User: Which surface of the outer-membrane lipoprotein LolB, from a gammaproteobacterium, does this minibinder cover?
Target: MLSACTNISVPEGTPSESWRLVGKLGVRSPDYNGSAAVDWQQSIERYEISLTGALGVSVANIAGDQRLVQITRGDEPTRTLPTQALSEEIGYELPLAHLSYWVRGVPDPGYAATEHETGFDQAGWRIEYLGFEASMPRKIRFTRDATKLTLIVRNWEF
Starting binder: SDPEARFRAFLEEQKDDGFPPEEIERFLDDVRRSLAGRLSRPELLAAVLAILEATGGDVDAARELFERIASDPAQRPLLQ

The predicted pose of the binder on its target:
Amino acid sequence: MLSACTNISVPEGTPSESWRLVGKLGVRSPDYNGSAAVDWQQSIERYEISLTGALGVSVANIAGDQRLVQITRGDEPTRTLPTQALSEEIGYELPLAHLSYWVRGVPDPGYAATEHETGFDQAGWRIEYLGFEASMPRKIRFTRDATKLTLIVRNWEF
Amino acid sequence: SDPEARFRAFLEEQKDDGFPPEEIERFLDDVRRSLAGRLSRPELLAAVLAILEATGGDVDAARELFERIASDPAQRPLLQ
Repeated sequence: MLSACTNISVPEGTPSESWRLVGKLGVRSPDYNGSAAVDWQQSIERYEISLTGALGVSVANIAGDQRLVQITRGDEPTRTLPTQALSEEIGYELPLAHLSYWVRGVPDPGYAATEHETGFDQAGWRIEYLGFEASMPRKIRFTRDATKLTLIVRNWEF
Repeated sequence: SDPEARFRAFLEEQKDDGFPPEEIERFLDDVRRSLAGRLSRPELLAAVLAILEATGGDVDAARELFERIASDPAQRPLLQ
């Protein structure tokens, strides 16, 4: 249906893509150090992220979109916050809007990026692609100030 | 080069990235027991490291890969 017809425009710049990644996230920051199993499903602009702790007894779910995020920690009641409040709520920076591009190997198109040997710098973060499989990132390191996030992707689904 | 040194460097990188080395050490021990001591320690470390590198250092994925290799008659010689 792409309108090869001259007068029909397909919306461009839509950030929506559907995919799922399964892997592990390592976090080193001033207020939190640890790792979790990750199951991240992205549907258009909505995401749902499950984080399971190393012992398998702690589960956190983060679901939301550009406006609101819902966080459920274990048996605690679900909290709804403005998306901009997520990092303060969890105690370390987790820039999900940017990350949704970075995990796929590309910069967020809304911001300037400066290339380097293993990736790029964007929005105050350094992004390093440390491995690929089938043209998709396998290991990625993200750093800003005293925060380091390391994602190891086991599987991509499209 | 030296499998012992390579394995220790791998553990240090994982620890620096926030991943506990204990899971990897348990995986090593599990592989050693599964192979019933058929490999020398250098051979065991090299095999385990190869599996971990093939799976990006994800121990869960590494266990799955090892189990597939160990259960596939066509691929068992790769462990020996």

Expert: It covers a face of beta strands, where the target's Gly26 and Ile152 lie among the positively charged Lys24, Arg28, Arg138, Lys139, Arg141, Lys148 and Arg154. All structures and outcomes here are computed, with no measured affinities behind them.

User: Taking the starting binder as the running best, what does Glu13Tyr+Phe19Ile do?

Expert: Predicted affinity falls sharply, and no reliable pose emerges. Glu13, in helix 1, forms salt bridges with the target's Lys139 and Arg141, while the loop residue Phe19 lies against its Lys24, Leu25, Gly26, Ser35, Thr150 and Ile152. The mutant gives up both a charge and a flat ring, so either could be responsible.

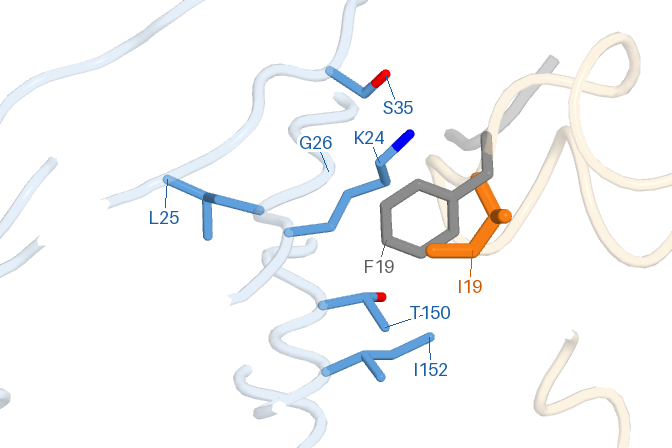
Phe19Ile near target Gly26 and Ile152, with the old side chain gray, the new one orange and target residues blue. Dashes in these pictures mark polar contacts in a single prediction; the text counts only contacts that most of the models share.

User: What about Val59Pro+Leu78Val?

Expert: Predicted binding is essentially unchanged. Neither original residue, in helices 4 and 5, keeps contact with LolB, and Pro59 only grazes its Lys24.

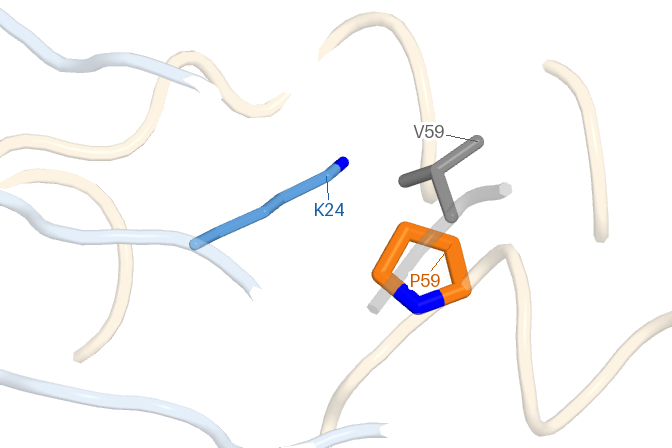
Val59Pro beside target Lys24.

User: And Asp16Pro+Gly56Ser?

Expert: This is a large predicted loss, with no dependable pose. Asp16 holds the target's Lys148 through a salt bridge and a backbone hydrogen bond, whereas Gly56, in a loop, only brushes LolB. Proline may distort the binder's first helix, though serine's share is unknown.

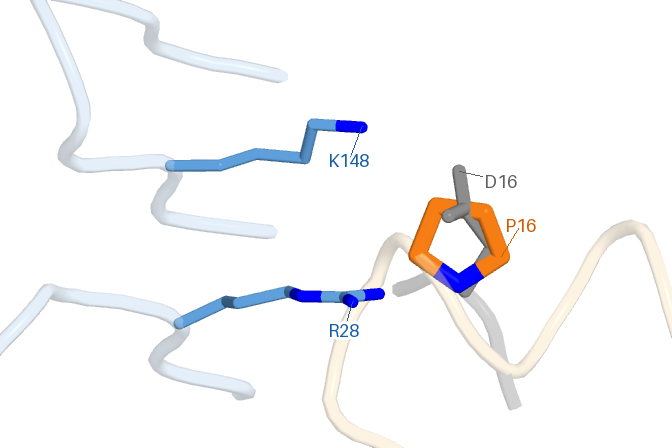
Asp16Pro with target Arg28 and Lys148.

User: How does Lys15Arg+Ala36Gly fare?

Expert: It is predicted to be tolerated, with no gain. Arginine keeps lysine's backbone hydrogen bond to the target's Arg28, and loop position 36 makes no steady contact. Binder Glu64 loses its salt bridge to target Arg154 at no apparent cost.

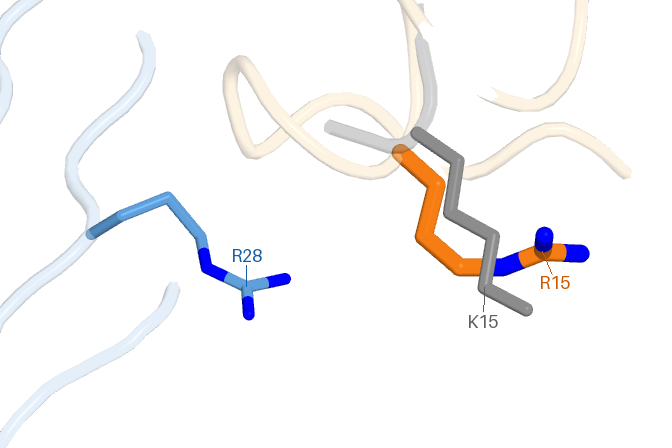
Lys15Arg beside target Arg28.

User: What happens with Glu13Leu+Phe19Lys?

Expert: Predicted binding is greatly reduced, and the pose becomes uncertain. Leucine cannot form Glu13's salt bridges, and lysine replaces a packed ring with a positive charge that this basic surface may repel.

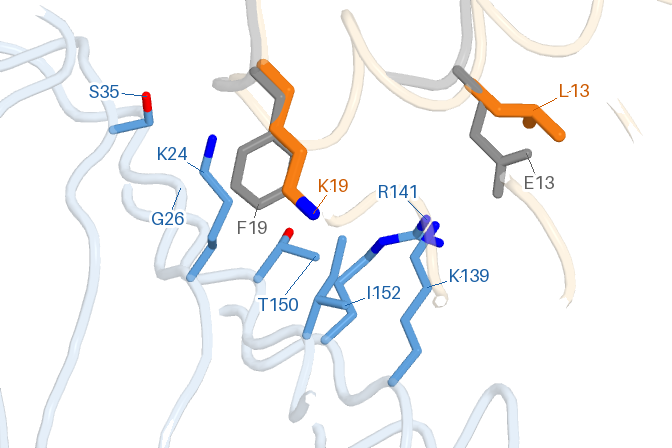
Glu13Leu+Phe19Lys laid onto the earlier design's pose, near target Gly26, Lys139, Arg141 and Ile152.

User: And Asp16Leu+Gly56Pro?

Expert: Predicted affinity falls. Leu16 keeps the backbone bond to target Lys148 but not the salt bridge. Pro56 rests on target Arg138 and makes a backbone bond to it, and binder Asp58 pairs with target Arg154. However, the binder's Glu23, Ala54 and Ala61 let go of the target's Lys24, Arg138 and Arg154 respectively, so the rearrangement may cost more than it returns.

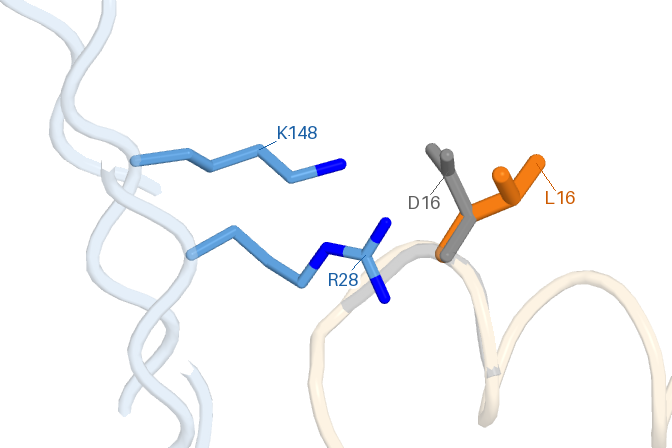
Asp16Leu with target Arg28 and Lys148.

User: What does Glu13Thr+Gly57Asn do?

Expert: It is predicted to be damaging. Short, neutral threonine loses the salt bridges to target Lys139 and Arg141, and Asn57 loses glycine's faint touch on target Ile152. Hydrogen bonds from binder Asp17 to target Thr150 and from binder Ala54 to target Arg138 also vanish. The missing charge is a plausible cause.

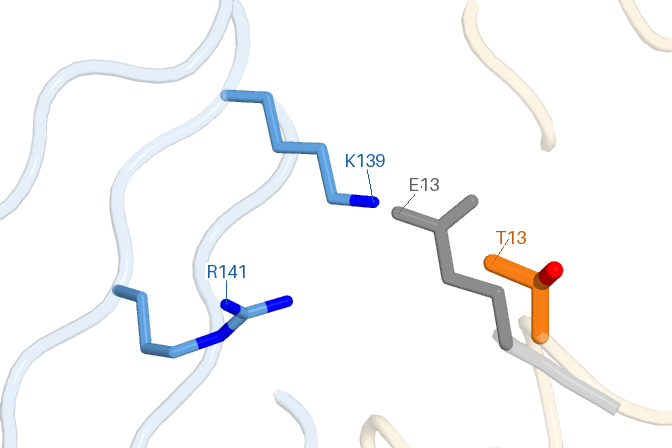
Glu13Thr with target Lys139 and Arg141.

User: How about Asp16Tyr+Gly18Gln?

Expert: Predicted affinity drops steeply, leaving no trustworthy pose. Tyrosine removes the charge facing target Lys148. Gly18 skims the target's Gly26, Arg28, Gly34 and Ser35, where there may be little room for glutamine.

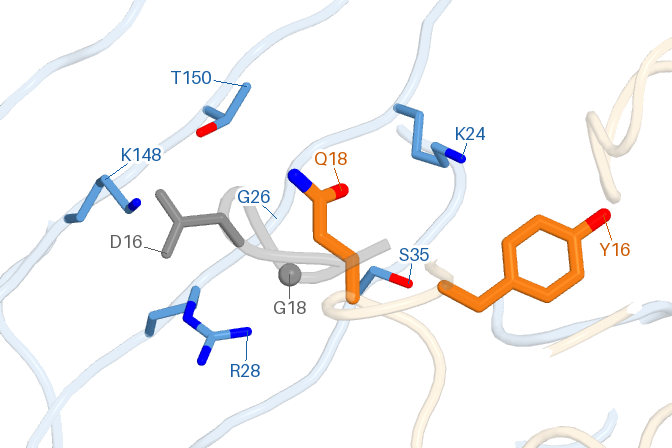
Asp16Tyr+Gly18Gln near target Gly26, Arg28, Ser35 and Lys148.

User: And Asp60Glu+Ala61Asp?

Expert: There is no real predicted change. Both helix 4 positions go from touching target Arg154 to forming salt bridges with it, binder Asp58 joins them, and Asp61 also pairs with target Arg138. Meanwhile the binder's Glu23 and Glu64 lose their salt bridges and Ala54 its backbone bond, so the mutant seems to trade contacts evenly.

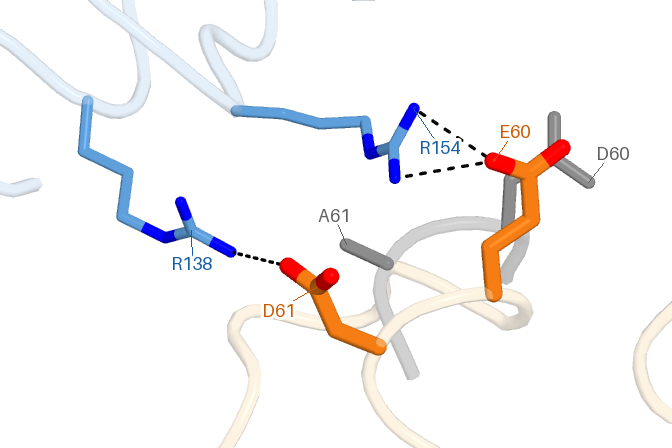
Asp60Glu+Ala61Asp with target Arg138 and Arg154.

User: What about Phe10Arg+Ile51Val?

Expert: Predicted binding is improved, and this becomes the running best. The contacts don't explain it: neither position, in helices 1 and 3, steadily touches LolB before or after. Binder Asp16 even loses its salt bridge to target Lys148, suggesting that pairing is dispensable.

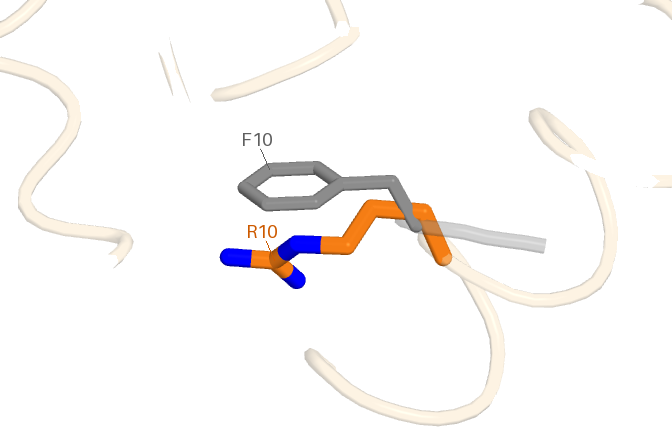
Phe10Arg, with no target residue close enough to draw.

User: On that background, what does Asp17Trp+Val59Asp do?

Expert: It is predicted to be severely damaging, and no clear pose remains. Asp17 pairs with the target's Lys139, Arg141 and Lys148 while hydrogen bonding to and resting on its Thr150. Bulky, neutral tryptophan cannot reproduce that network. This seems likelier to matter than Val59's slight touch on target Lys24, though the two are not separated.

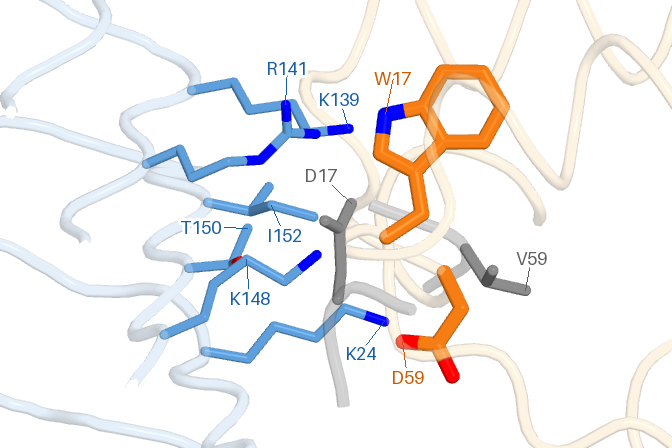
Asp17Trp+Val59Asp laid onto the earlier design's pose, near target Lys24, Lys139, Arg141 and Lys148.

User: And Phe19Leu+Asp58Tyr?

Expert: The result is a predicted loss. Leucine retains only the target's Gly26 and Ile152 from the ring's broad footprint. Tyr58 extends the loop's packing from target Ile152 to Gly23, Lys24 and Arg154 but sheds a negative charge, and binder Asp17 loses target Lys148. Hydrophobicity alone may not suffice at position 19.

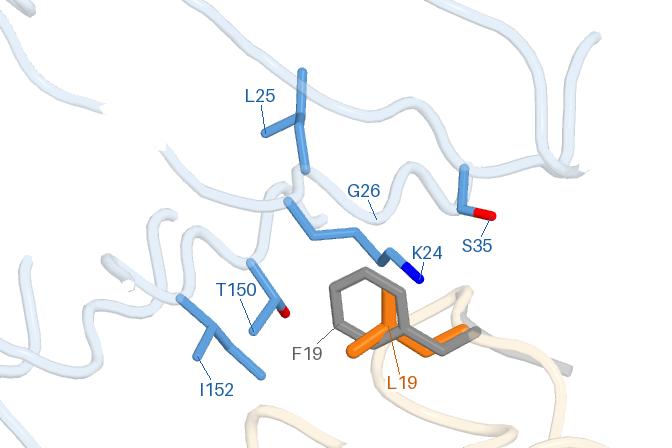
Phe19Leu with target Lys24, Gly26, Ser35 and Ile152.

User: How does Phe19Arg+Gly56Glu do?

Expert: Predicted binding is drastically reduced, without a credible pose. Arginine puts positive charge where the ring packs, beside target Lys24. Glutamate might suit the target's Arg138 and Lys139, which Gly56 brushes, but any benefit is hidden.

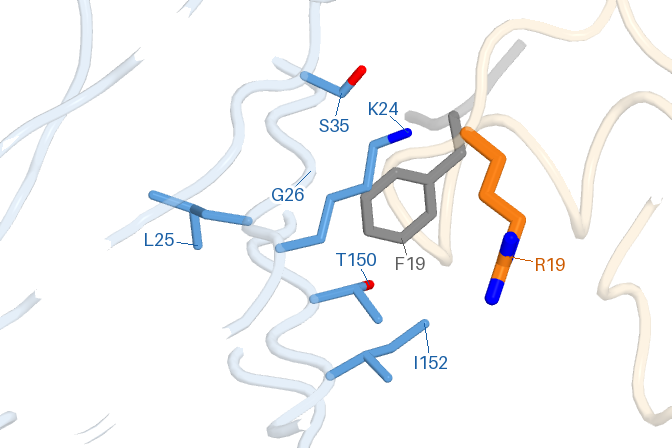
Phe19Arg with target Lys24, Gly26, Thr150 and Ile152.

User: What about Lys15Arg+Gly56Phe?

Expert: Predicted affinity rises, making this the running best. Arg15 keeps the backbone bond to target Arg28, while Phe56 turns glycine's light touch into packing against the target's Gly131, Arg138 and Lys139. Binder Asp17 adds a backbone bond to target Thr150. Since Lys15Arg brings no gain in its earlier pairing, the ring is the likelier contributor, perhaps because it can lie along those long basic side chains.

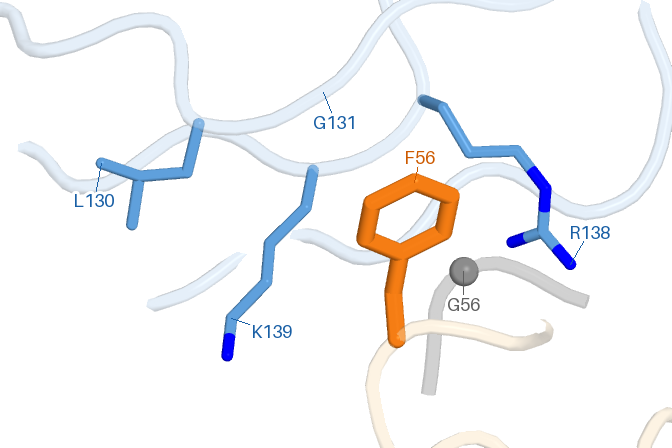
Gly56Phe with target Leu130, Gly131, Arg138 and Lys139.

User: And Asp58Leu+Glu64Met?

Expert: A heavy predicted loss follows, with no settled pose. Asp58 sits against target Ile152, and Glu64 only grazes target Arg154. Removing two acids may weaken the overall attraction to this positive face.

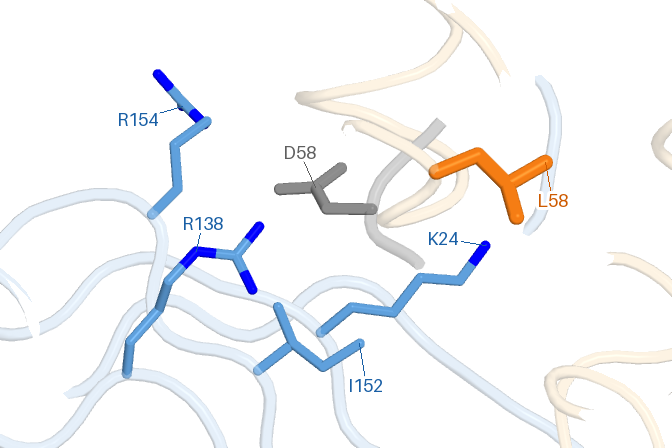
Asp58Leu with target Lys24, Arg138, Ile152 and Arg154.

User: What does Gln14Tyr+Leu49Val do?

Expert: It is predicted to be advantageous and becomes the running best. Gln14, in helix 1, has no steady contact, but the longer tyrosine hydrogen bonds to target Lys24. Binder Glu13 gains a salt bridge to target Arg141, while Asp17's backbone bond to target Thr150 goes. Position 49, in helix 3, stays off LolB, though it could contribute indirectly.

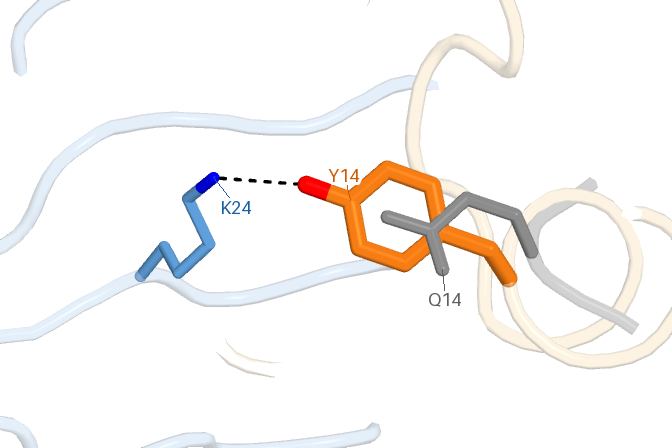
Gln14Tyr beside target Lys24.

User: How about Leu28Ala+Arg68Ala?

Expert: Predicted affinity falls a long way. Neither position, in helices 2 and 4, steadily contacts LolB before or after, so the interface offers no explanation. The larger side chains may support the binder's own fold.

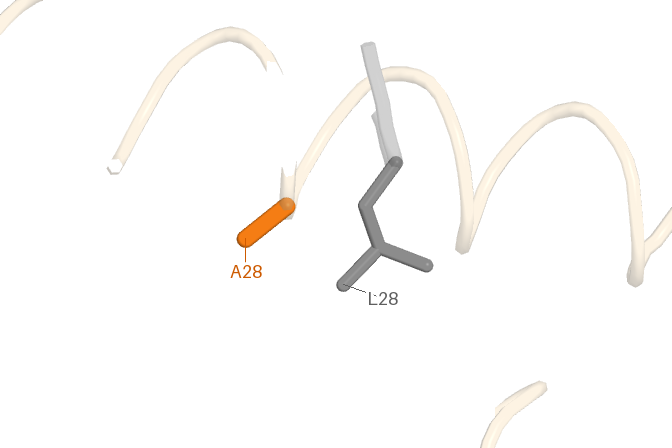
Leu28Ala, with no target residue near enough to draw.

User: And Phe19Lys+Pro20Gly?

Expert: This is predicted to be highly damaging, and the pose is unresolved. Lysine again displaces the ring covering target Gly26 and Ile152. Pro20 only brushes target Ser35, but glycine could loosen the loop.

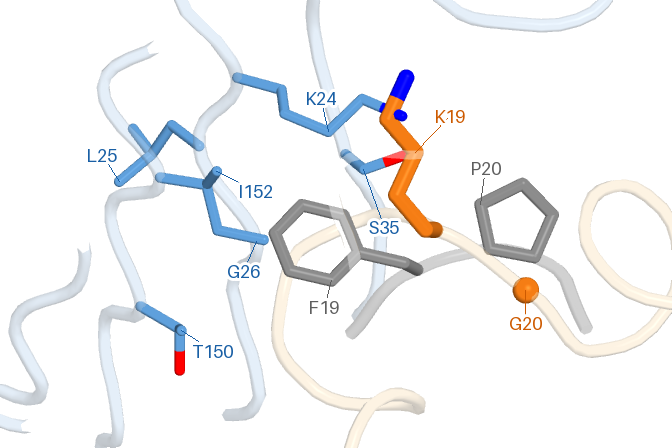
Phe19Lys+Pro20Gly laid onto the earlier design's pose, near target Gly26, Ser35 and Ile152.

User: What happens with Ala61Gly+Gln75Phe?

Expert: Predicted binding is much reduced, with no convincing pose. Ala61 merely grazes target Arg138, and Gln75, in helix 5, has no steady contact, so lost contacts hardly account for it. Glycine may destabilize helix 4, or the new ring may disturb the fold.

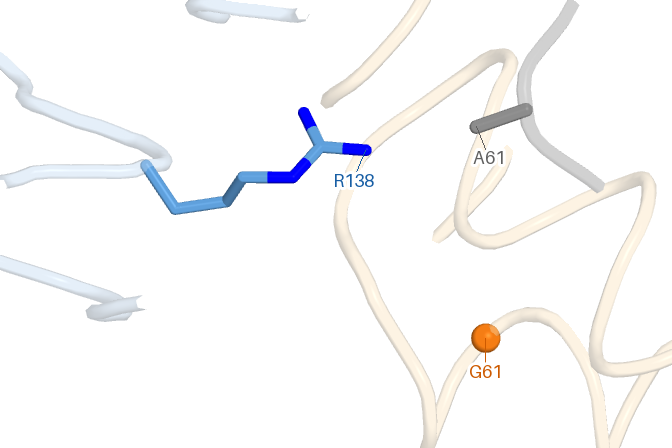
Ala61Gly laid onto the earlier design's pose, beside target Arg138.

User: Which design is best overall?

Expert: The one carrying Phe10Arg+Gln14Tyr+Lys15Arg+Leu49Val+Ile51Val+Gly56Phe. Its predicted binding is far better than the starting binder's, and its interface is modelled with confidence.
Final binder: SDPEARFRARLEEYRDDGFPPEEIERFLDDVRRSLAGRLSRPELLAAVVAVLEATFGDVDAARELFERIASDPAQRPLLQ

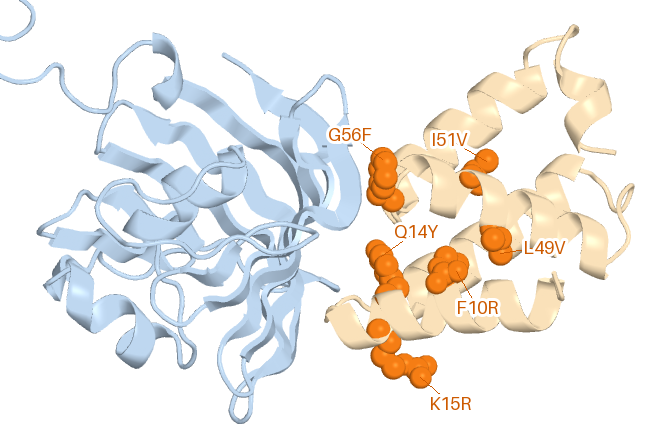
The final complex, with the target pale blue, the binder pale orange and side chains that differ from the start as orange spheres.

User: So what does this target want from a binder?

Expert: The predictions favor acids and aromatic rings against this basic sheet. The binder's Glu13 and Asp17 engage the target's Lys139 and Arg141, with Asp17 also holding Lys148 and Thr150. Binder Glu23 and Asp58 pair with target Lys24 and Arg138 respectively, and binder Asp16 bonds to target Lys148 through the backbone. Among the binder's rings, Phe19 covers the patch around target Gly26 and Ile152, Phe56 packs on target Gly131, Arg138 and Lys139, and Tyr14 hydrogen bonds to target Lys24.

They disfavor aliphatic or positive side chains at binder position 19, removing the interface acids, and possibly crowding Gly18 or trimming helix residues such as Leu28 and Ala61. Extra acids aimed at target Arg154 bring no predicted gain. Because the mutations come in pairs, each of these single-position preferences remains an inference.